# Mutations in a minibinder against an HTH araC/xylS-type domain-containing protein

The target was an HTH araC/xylS-type domain-containing protein from Pseudomonadota.

Target sequence: MVALMHEEIAHAWTLDELARRAGLSRTALAERFRKTMGDTPLNHLRTLRMQQAVQLLTETDRPLEAVATAIGYQDAFSFSKVFKRSVGLSPKAFRQRDAEDRLNFWRFKTES

Starting binder: MEKLKKKVLKEFEDFIKKAGLNKYPYKQLKSLAELLENSKFKNKKDAIEKIYKIARPFSHKIAVPKGYKKGQKFLKKVAKILKKEMKKN

In silico complex, binder last:
């Protein structure tokens, strides 16, 4: 199930479609997913999408529209709202701070 | 160097526990442990640099569910651990 979400992360998954592809009822899918992952299937998909977005933001220079589309959002505005709610920074700010963090170990002041 | 790996792994485990993350962090903890276990180091400086590079993406694993600031707290504690090790003779 998680591998299927990863393979088609941008797909507009519904609970019914996930259950059908897994060969389970909606209730059985939700229960099995809660038991094994401690989460709902769609909330886990959102988490996977945000983790993929972080990877794209930090490892590429792709514009926000391209990042949004790659993970299944219709536009950068919708993506940015969810990202900011999850991470606490806009995607642009996160990208900028991550670049600074890569250098911070070399530039960290020794704290006495 | 094995003590340094254990300290970094324990720090990640502690942040997972404080964050109240579900079973998902268990897989991330195992992934971090495997990456650290498989790492070989030339010297102390090399070890510190490689362990930081291995640990940094895991701050993102915390940031997505719990926010950027929480992920940064993990990374700062890792950096402090590594800086203390650099100062040892």
């Amino acid at each position: 199930m998680v591998a299927l979400m990863h393979e088609e992360i941008a797909h507009a998954w519904t609970l019914d479609e996930l259950a059908r592809r897994a060969g389970l009822s909606r209730t059985a899918l939700a229960e099995r997913f809660r038991k094994t992952m401690g989460d709902t299937p769609l909330n886990h998909l959102r988490t996977l999408r945000m983790q993929q977005a972080v990877q794209l933001l930090t490892e590429t220079d792709r514009p926000l529209e391209a990042v949004a589309t790659a993970i299944g959002y219709q536009d950068a505005f919708s993506f940015s709202k969810v990202f900011k709610r999850s991470v606490g920074l806009s995607p642009k700010a996160f990208r900028q701070r991550d670049a600074e963090d890569r250098l911070n170990f070399w530039r960290f002041k020794t704290e006495s | 160097m094995e003590k340094l790996k254990k300290k970094v792994l324990k720090e990640f485990e502690d942040f997972i526990k404080k964050a109240g993350l579900n079973k998902y962090p268990y897989k991330q903890l195992k992934s971090l442990a495997e990456l650290l276990e498989n790492s070989k180091f030339k010297n102390k400086k090399d070890a510190i640099e490689k362990i930081y590079k291995i640990a940094r993406p895991f701050s993102h694993k915390i940031a997505v569910p719990k926010g950027y600031k929480k992920g940064q707290k993990f990374l700062k504690k890792v950096a402090k651990i590594l800086k203390k090790e650099m100062k040892k003779n």

All structures and binding effects were computed, and none was measured experimentally.

## Step 1: Y24K, V64A

The starting binder, the first incumbent, received Y to K at position 24 and V to A at position 64. Y24 had contacted target H44 and Q51, while V64 lay against target T47, M50 and Q51. With these mutations, the binder was predicted to grip far worse, and both were discarded. No reliable complex emerged, possibly because both removed nonpolar packing surface.

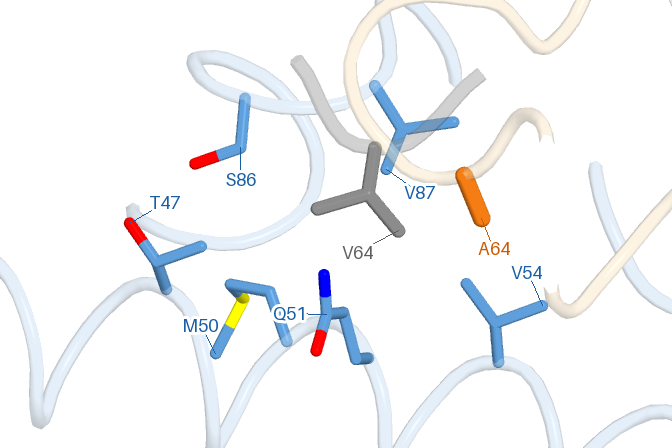
V to A at position 64 near target T47, M50 and Q51, with the old side chain gray, the new one orange and target residues blue. Dashes in these pictures mark polar contacts in a single prediction; the text goes by what most predictions agree on, which may be fewer bonds.

## Step 2: K23N, Y68L, K87N

This step combined K to N at positions 23 and 87 with Y to L at position 68. K23 had touched target K35, T36 and M37; Y68 had packed against target L89, F94 and R97 and hydrogen-bonded to D101; K87 had no steady partner. If so mutated, the binder was expected to bind far worse, so the incumbent stayed. Its placement was uncertain, but leucine lacks the ring and hydroxyl that Y68 had used.

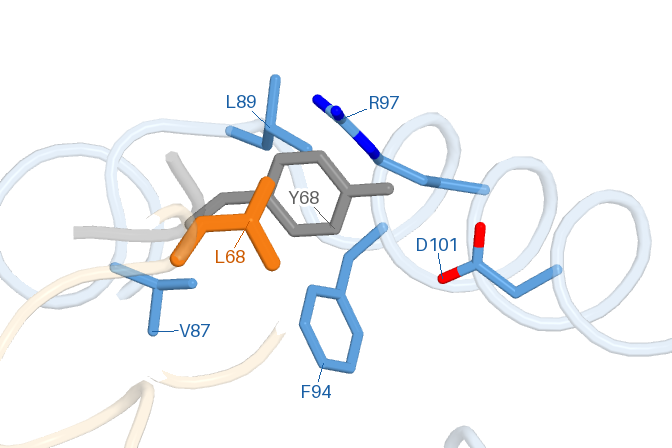
Y to L at position 68, with target L89, F94, R97 and D101.

## Step 3: N22T, Y68V, K83F

Next came N to T at position 22, Y to V at position 68 and K to F at position 83. Unlike the well-engaged Y68, N22 had no stable contact and K83 only grazed target F105 and F108. As a result of the mutations, predicted affinity decreased, and they were dropped. No dependable structure was obtained; losing the Y68 ring was again a plausible cause.

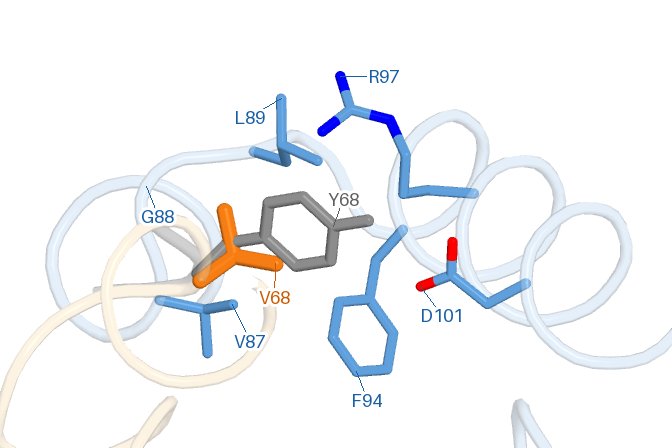
Y to V at position 68, with target V87, L89 and F94.

## Step 4: K23E, Y24F, H60K, M86L

The mutations were K to E at position 23, Y to F at position 24, H to K at position 60 and M to L at position 86. The first three residues had hydrogen-bonded to the target's K35 backbone, Q51 and D98, respectively, while M86 was unengaged. With this set, the modelled grip was worse, and the incumbent remained. The binding mode was unresolved, leaving disrupted hydrogen bonds as one possible explanation.

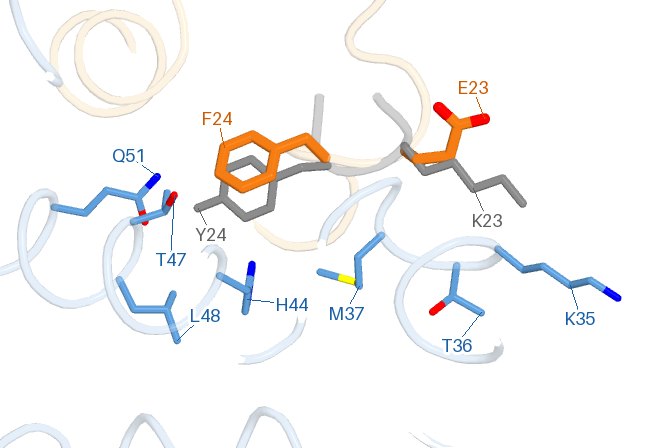
Y to F at position 24 and K to E at position 23, with target K35, M37, H44 and Q51.

## Step 5: Y24W, A79V

Y to W at position 24 was paired with A to V at position 79. Y24 had rested on target H44 and Q51, and A79 had brushed target F105. Once both were made, the binder was predicted to bind far better and became the incumbent.

W24 reached target M37 and L48 as well as H44 and Q51, whereas V79 made no steady contact. The larger indole probably covered this partly hydrophobic patch more fully, although neither mutation was tested alone. Elsewhere, binder M86 gained target F108 and S112, and binder Y68 lost its hydrogen bond to D101.

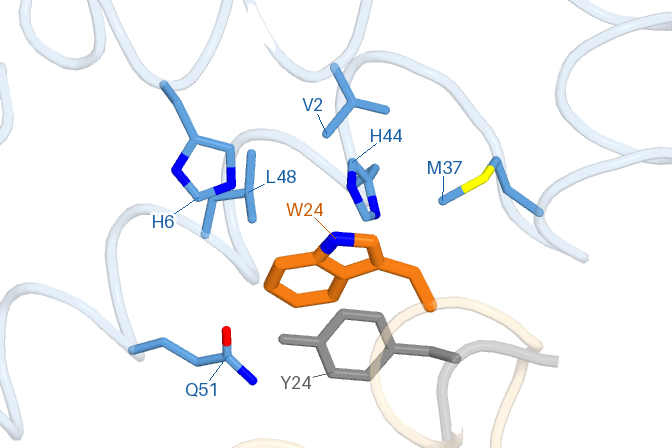
Y to W at position 24, with target M37, H44, L48 and Q51.

## Step 6: I48L, E49R, R56A, K61V

This step made I to L at position 48, E to R at position 49, R to A at position 56 and K to V at position 61. I48 had touched target F105, and K61 had skimmed target Q51. Salt bridges had joined E49 to target K109 and R56 to target E59 and D98. As a result of the mutations, computed affinity fell sharply, and they were rejected. No pose was trustworthy, perhaps because both sets of charge pairs were removed.

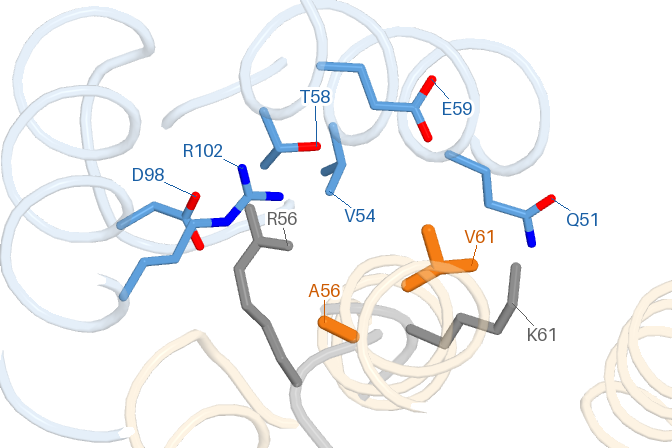
R to A at position 56 and K to V at position 61, with target Q51, E59 and D98.

## Step 7: I48W, Y52H, R56N, Y68W

The variant carried I to W at position 48, Y to H at position 52, R to N at position 56 and Y to W at position 68. I48 and Y52 had shared target F105, R56 had bridged two target acids, and Y68 had occupied the patch around target F94. With these mutations, the predicted grip was far worse, and none was kept. The complex was not reliably modelled; crowding and lost charge pairing were both possible.

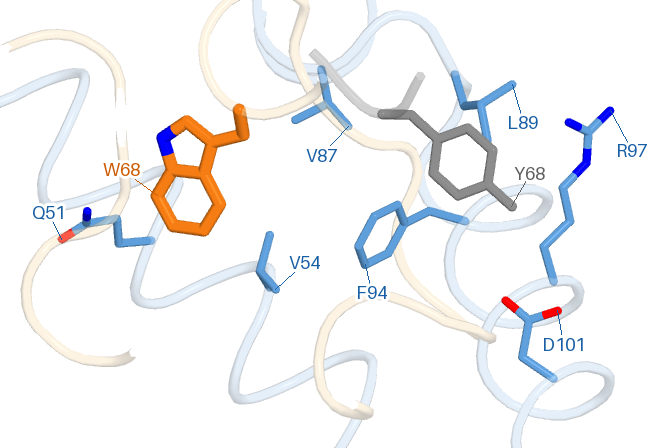
Y to W at position 68, overlaid on the earlier design's pose, with target V87, L89, F94 and R97.

## Step 8: V64I, K83E, M86L

V to I at position 64 accompanied K to E at position 83 and M to L at position 86. V64 had packed against target M50 and Q51, and both K83 and M86 against target F108. If all three were made, binding was expected to be far worse, so the incumbent stood. Without a credible pose, the contacts could not explain the loss.

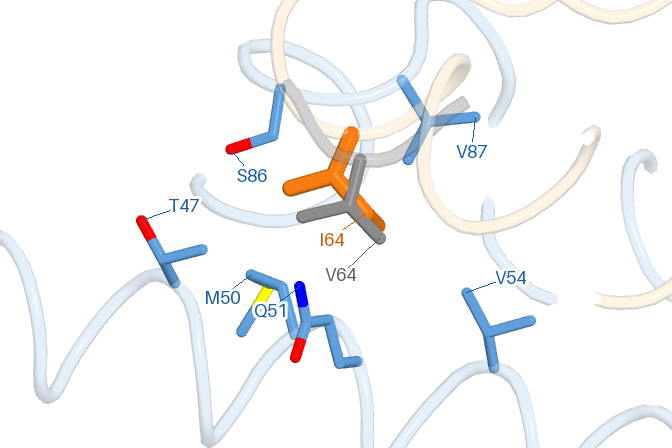
V to I at position 64, with target M50, Q51 and S86.

## Step 9: K40E, K45E, Q72R

The binder received K to E at positions 40 and 45 and Q to R at position 72. Loop residue K40 had no steady partner, K45 had grazed target K109 and S112, and Q72 had hydrogen-bonded to target D101. As a result of these mutations, predicted affinity increased, and the variant became the incumbent.

E45 formed a salt bridge with target K109 and R72 another with target D101, while E40 stayed unengaged. Better charge matching probably outweighed lost packing, including that of binder W24 on target Q51, though the individual contributions were not separated.

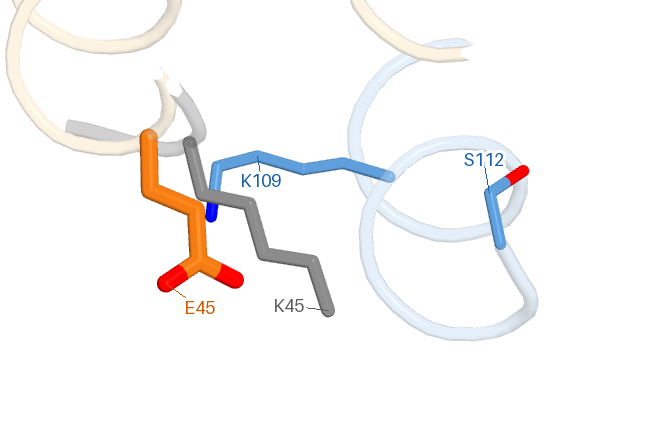
K to E at position 45, with target K109 and S112.

## Step 10: H60N, A63F, K83M, M86V

The mutations were H to N at position 60, A to F at position 63, K to M at position 83 and M to V at position 86. H60 had contacted target V54, T58 and D98, A63 had brushed target S86, V87 and F94, and the other two had shared target F108. With this set, the modelled grip was far worse, and it was discarded. Placement was unreliable; the bulky F63 may have lacked room.

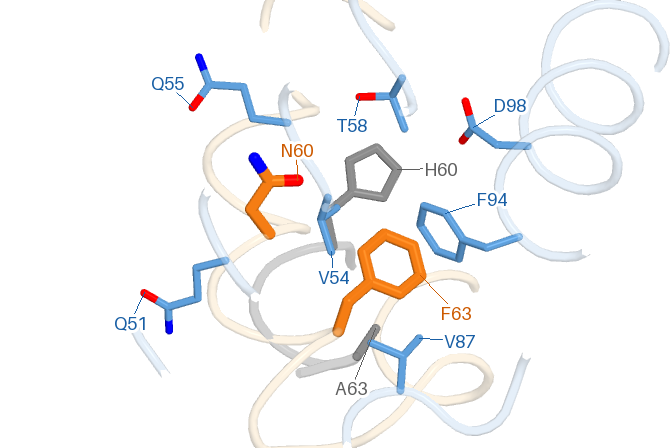
H to N at position 60 and A to F at position 63, with target V54, V87, F94 and D98.

## Step 11: K23P, K87A

K to P at position 23 came with K to A at position 87. K23 had rested on target M37, and K87 had lightly touched target F108. If both were made, the binder was predicted to bind far worse, so the pair was rejected. P23 still met M37, but binder E45 lost its salt bridge to target K109 and binder E49 its packing there. Proline, lacking a backbone NH, may have distorted the binder's second helix and shifted the fit.

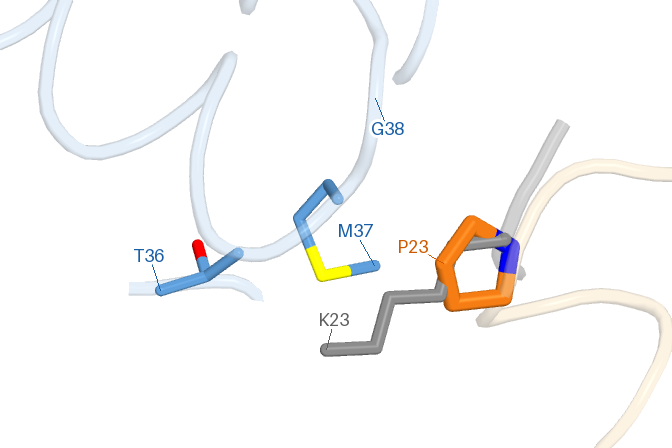
K to P at position 23, with target T36, M37 and G38.

## Step 12: N22F, Y52L, K53D, H60F

This step made N to F at position 22, Y to L at position 52, K to D at position 53 and H to F at position 60. N22 and H60 had hydrogen-bonded to target D39 and D98, respectively, and Y52 and K53 had lain against target W106. As a result of the mutations, computed affinity dropped steeply, and the incumbent remained. No convincing complex emerged, possibly because phenylalanine could supply neither side-chain hydrogen bond.

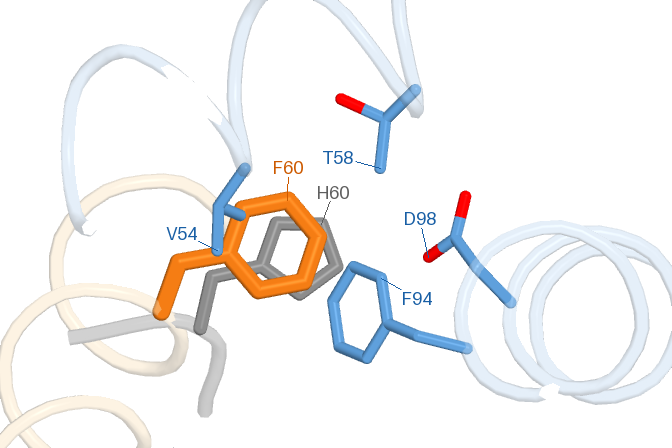
H to F at position 60, with target V54, T58 and D98.

## Step 13: Q28G, R56S, K87F

Next were Q to G at position 28, R to S at position 56 and K to F at position 87. Q28 had hydrogen-bonded to target Q51, R56 had paired with target E59 and D98, and K87 had skimmed target F108. With these mutations, the predicted grip was far worse, and they were dropped. The pose was uncertain; lost polar contacts and a helix loosened by glycine were plausible causes.

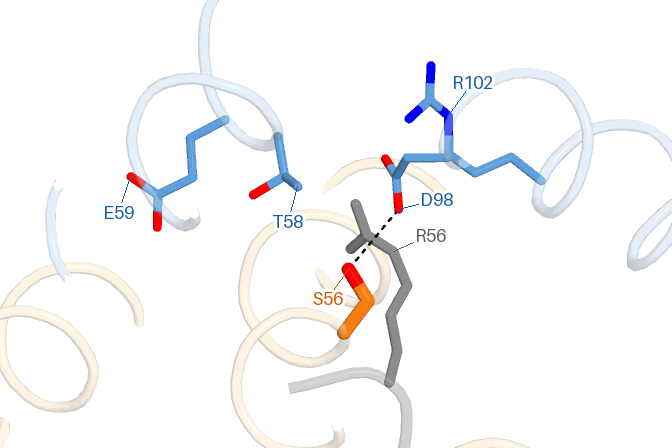
R to S at position 56, with target E59, D98 and R102.

## Step 14: K23P, K61T

K to P at position 23 was now paired with K to T at position 61. K23 had contacted target M37, and K61 had grazed target Q51. Once both were made, binding was expected to be worse, and the incumbent stayed. The new residues kept those contacts, but binder Q28, E49 and V64 lost interactions with target Q51, K109 and T47, respectively. Two losses sharing P23 implicated the proline without isolating it.

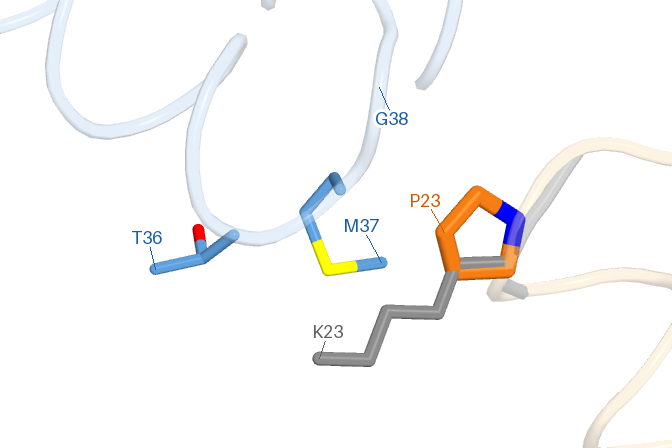
K to P at position 23, beside target T36, M37 and G38.

## Step 15: P57A, P65V, I81L, K87A

The variant carried P to A at position 57, P to V at position 65, I to L at position 81 and K to A at position 87. None had steadily engaged the target, though K87 brushed its F108. As a result of these mutations, predicted affinity increased, and this design became the incumbent.

Of the new residues, only V65 reached the target, grazing T47. Binder I48 gained packing on target F105, while binder K53, R56 and V64 each lost an interaction. The contacts did not explain the gain; removing two prolines may have steadied the binder's third helix.

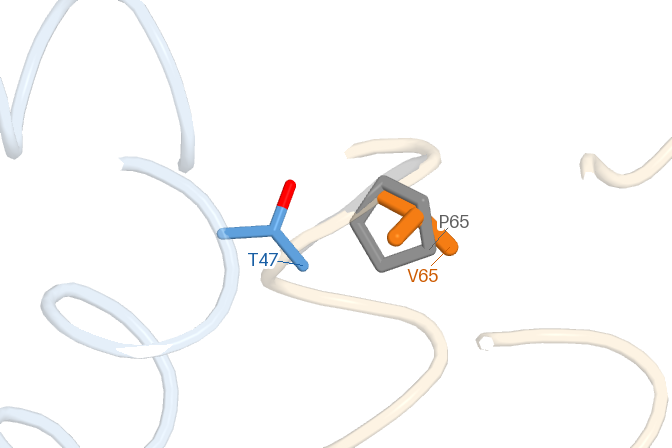
P to V at position 65, with target T47.

## Step 16: N22S, K23V, R56W

The mutations were N to S at position 22, K to V at position 23 and R to W at position 56. N22 had contacted target G38 and D39, K23 target M37, and R56 target E59, D98 and R102. With this set, the modelled grip was about the same, and the incumbent was retained. S22 made only faint contacts, V23 still held M37, and W56 packed against target T58, D98 and R102, hydrogen-bonding to D98. That packing, and relief of repulsion from R102, may have offset the lost salt bridges.

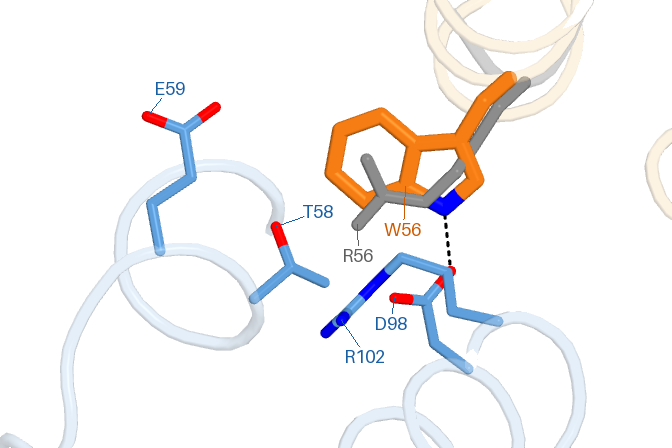
R to W at position 56, with target T58, D98 and R102.

## Step 17: R56Y, H60N, K61S, Y68R

This step made R to Y at position 56, H to N at position 60, K to S at position 61 and Y to R at position 68. R56 and H60 had shared target D98, K61 had skimmed target Q51, and Y68 had covered target V87, L89, F94 and R97. If so mutated, the binder was predicted to bind far worse, and the set was rejected. No reliable pose resulted; arginine may have been ill-suited to a nonpolar patch beside target R97.

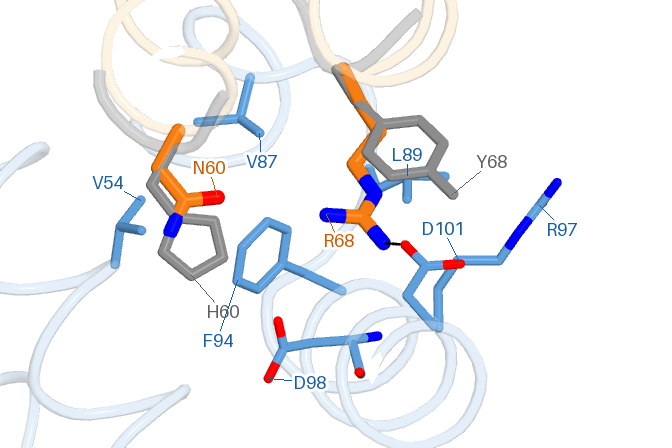
Y to R at position 68 and H to N at position 60, with target V54, F94, R97 and D98.

## Step 18: E45D, E49I, R56K, L82I

The binder received E to D at position 45, E to I at position 49, R to K at position 56 and L to I at position 82. E45 and E49 had contacted target K109, R56 target E59 and D98, and L82 target F105. After these mutations, computed affinity roughly held, and the incumbent stood. D45 and K56 kept salt bridges to K109 and D98, while I49 and I82 packed against K109 and F105, which probably preserved enough of the interface.

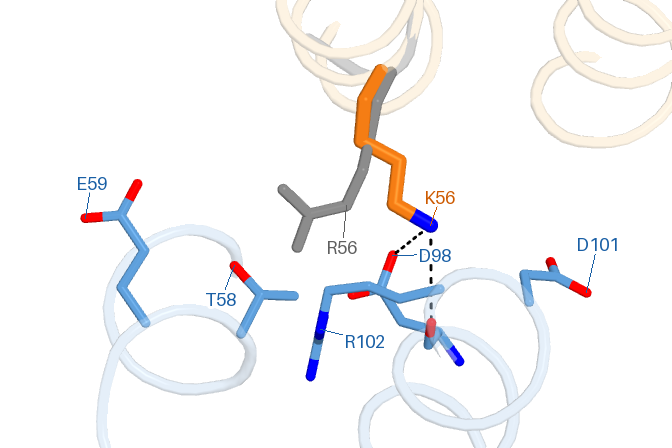
R to K at position 56, with target E59, D98 and R102.

## Final design and target preferences

The best design came from step 15 and included the mutations of steps 5 and 9. It was predicted to bind far better than the start, with a confidently modelled interface.

Final binder: MEKLKKKVLKEFEDFIKKAGLNKWPYKQLKSLAELLENSEFKNKEDAIEKIYKIARAFSHKIAVVKGYKKGRKFLKKVVKLLKKEMAKN

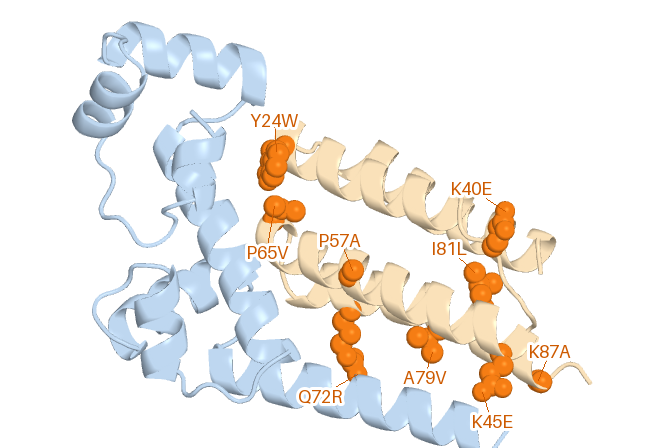
The final complex, with the target pale blue, the binder pale orange and side chains that differ from the start as orange spheres.

The predictions favored nonpolar packing at several sites: a large aromatic at binder position 24 against target H6, M37, H44 and L48; a compact valine at 64 against target T47, M50 and Q51; and tyrosine at 68 against target V87, L89, F94 and R97. Binder I48, Y52, V79, L82 and M86 surrounded target F105.

They also favored complementary polar groups: an acid at binder position 45 for target K109, arginine at 72 for target D101, and histidine at 60 for target D98. Position 56 accepted arginine, lysine or tryptophan, all large side chains that still engaged D98.

The predictions disfavored variants with proline at position 23, a short side chain at 56, or replacements of H60, V64 or Y68, and preferred a design without the helical prolines at 57 and 65. Because every step combined mutations, these single-position preferences remained inferences.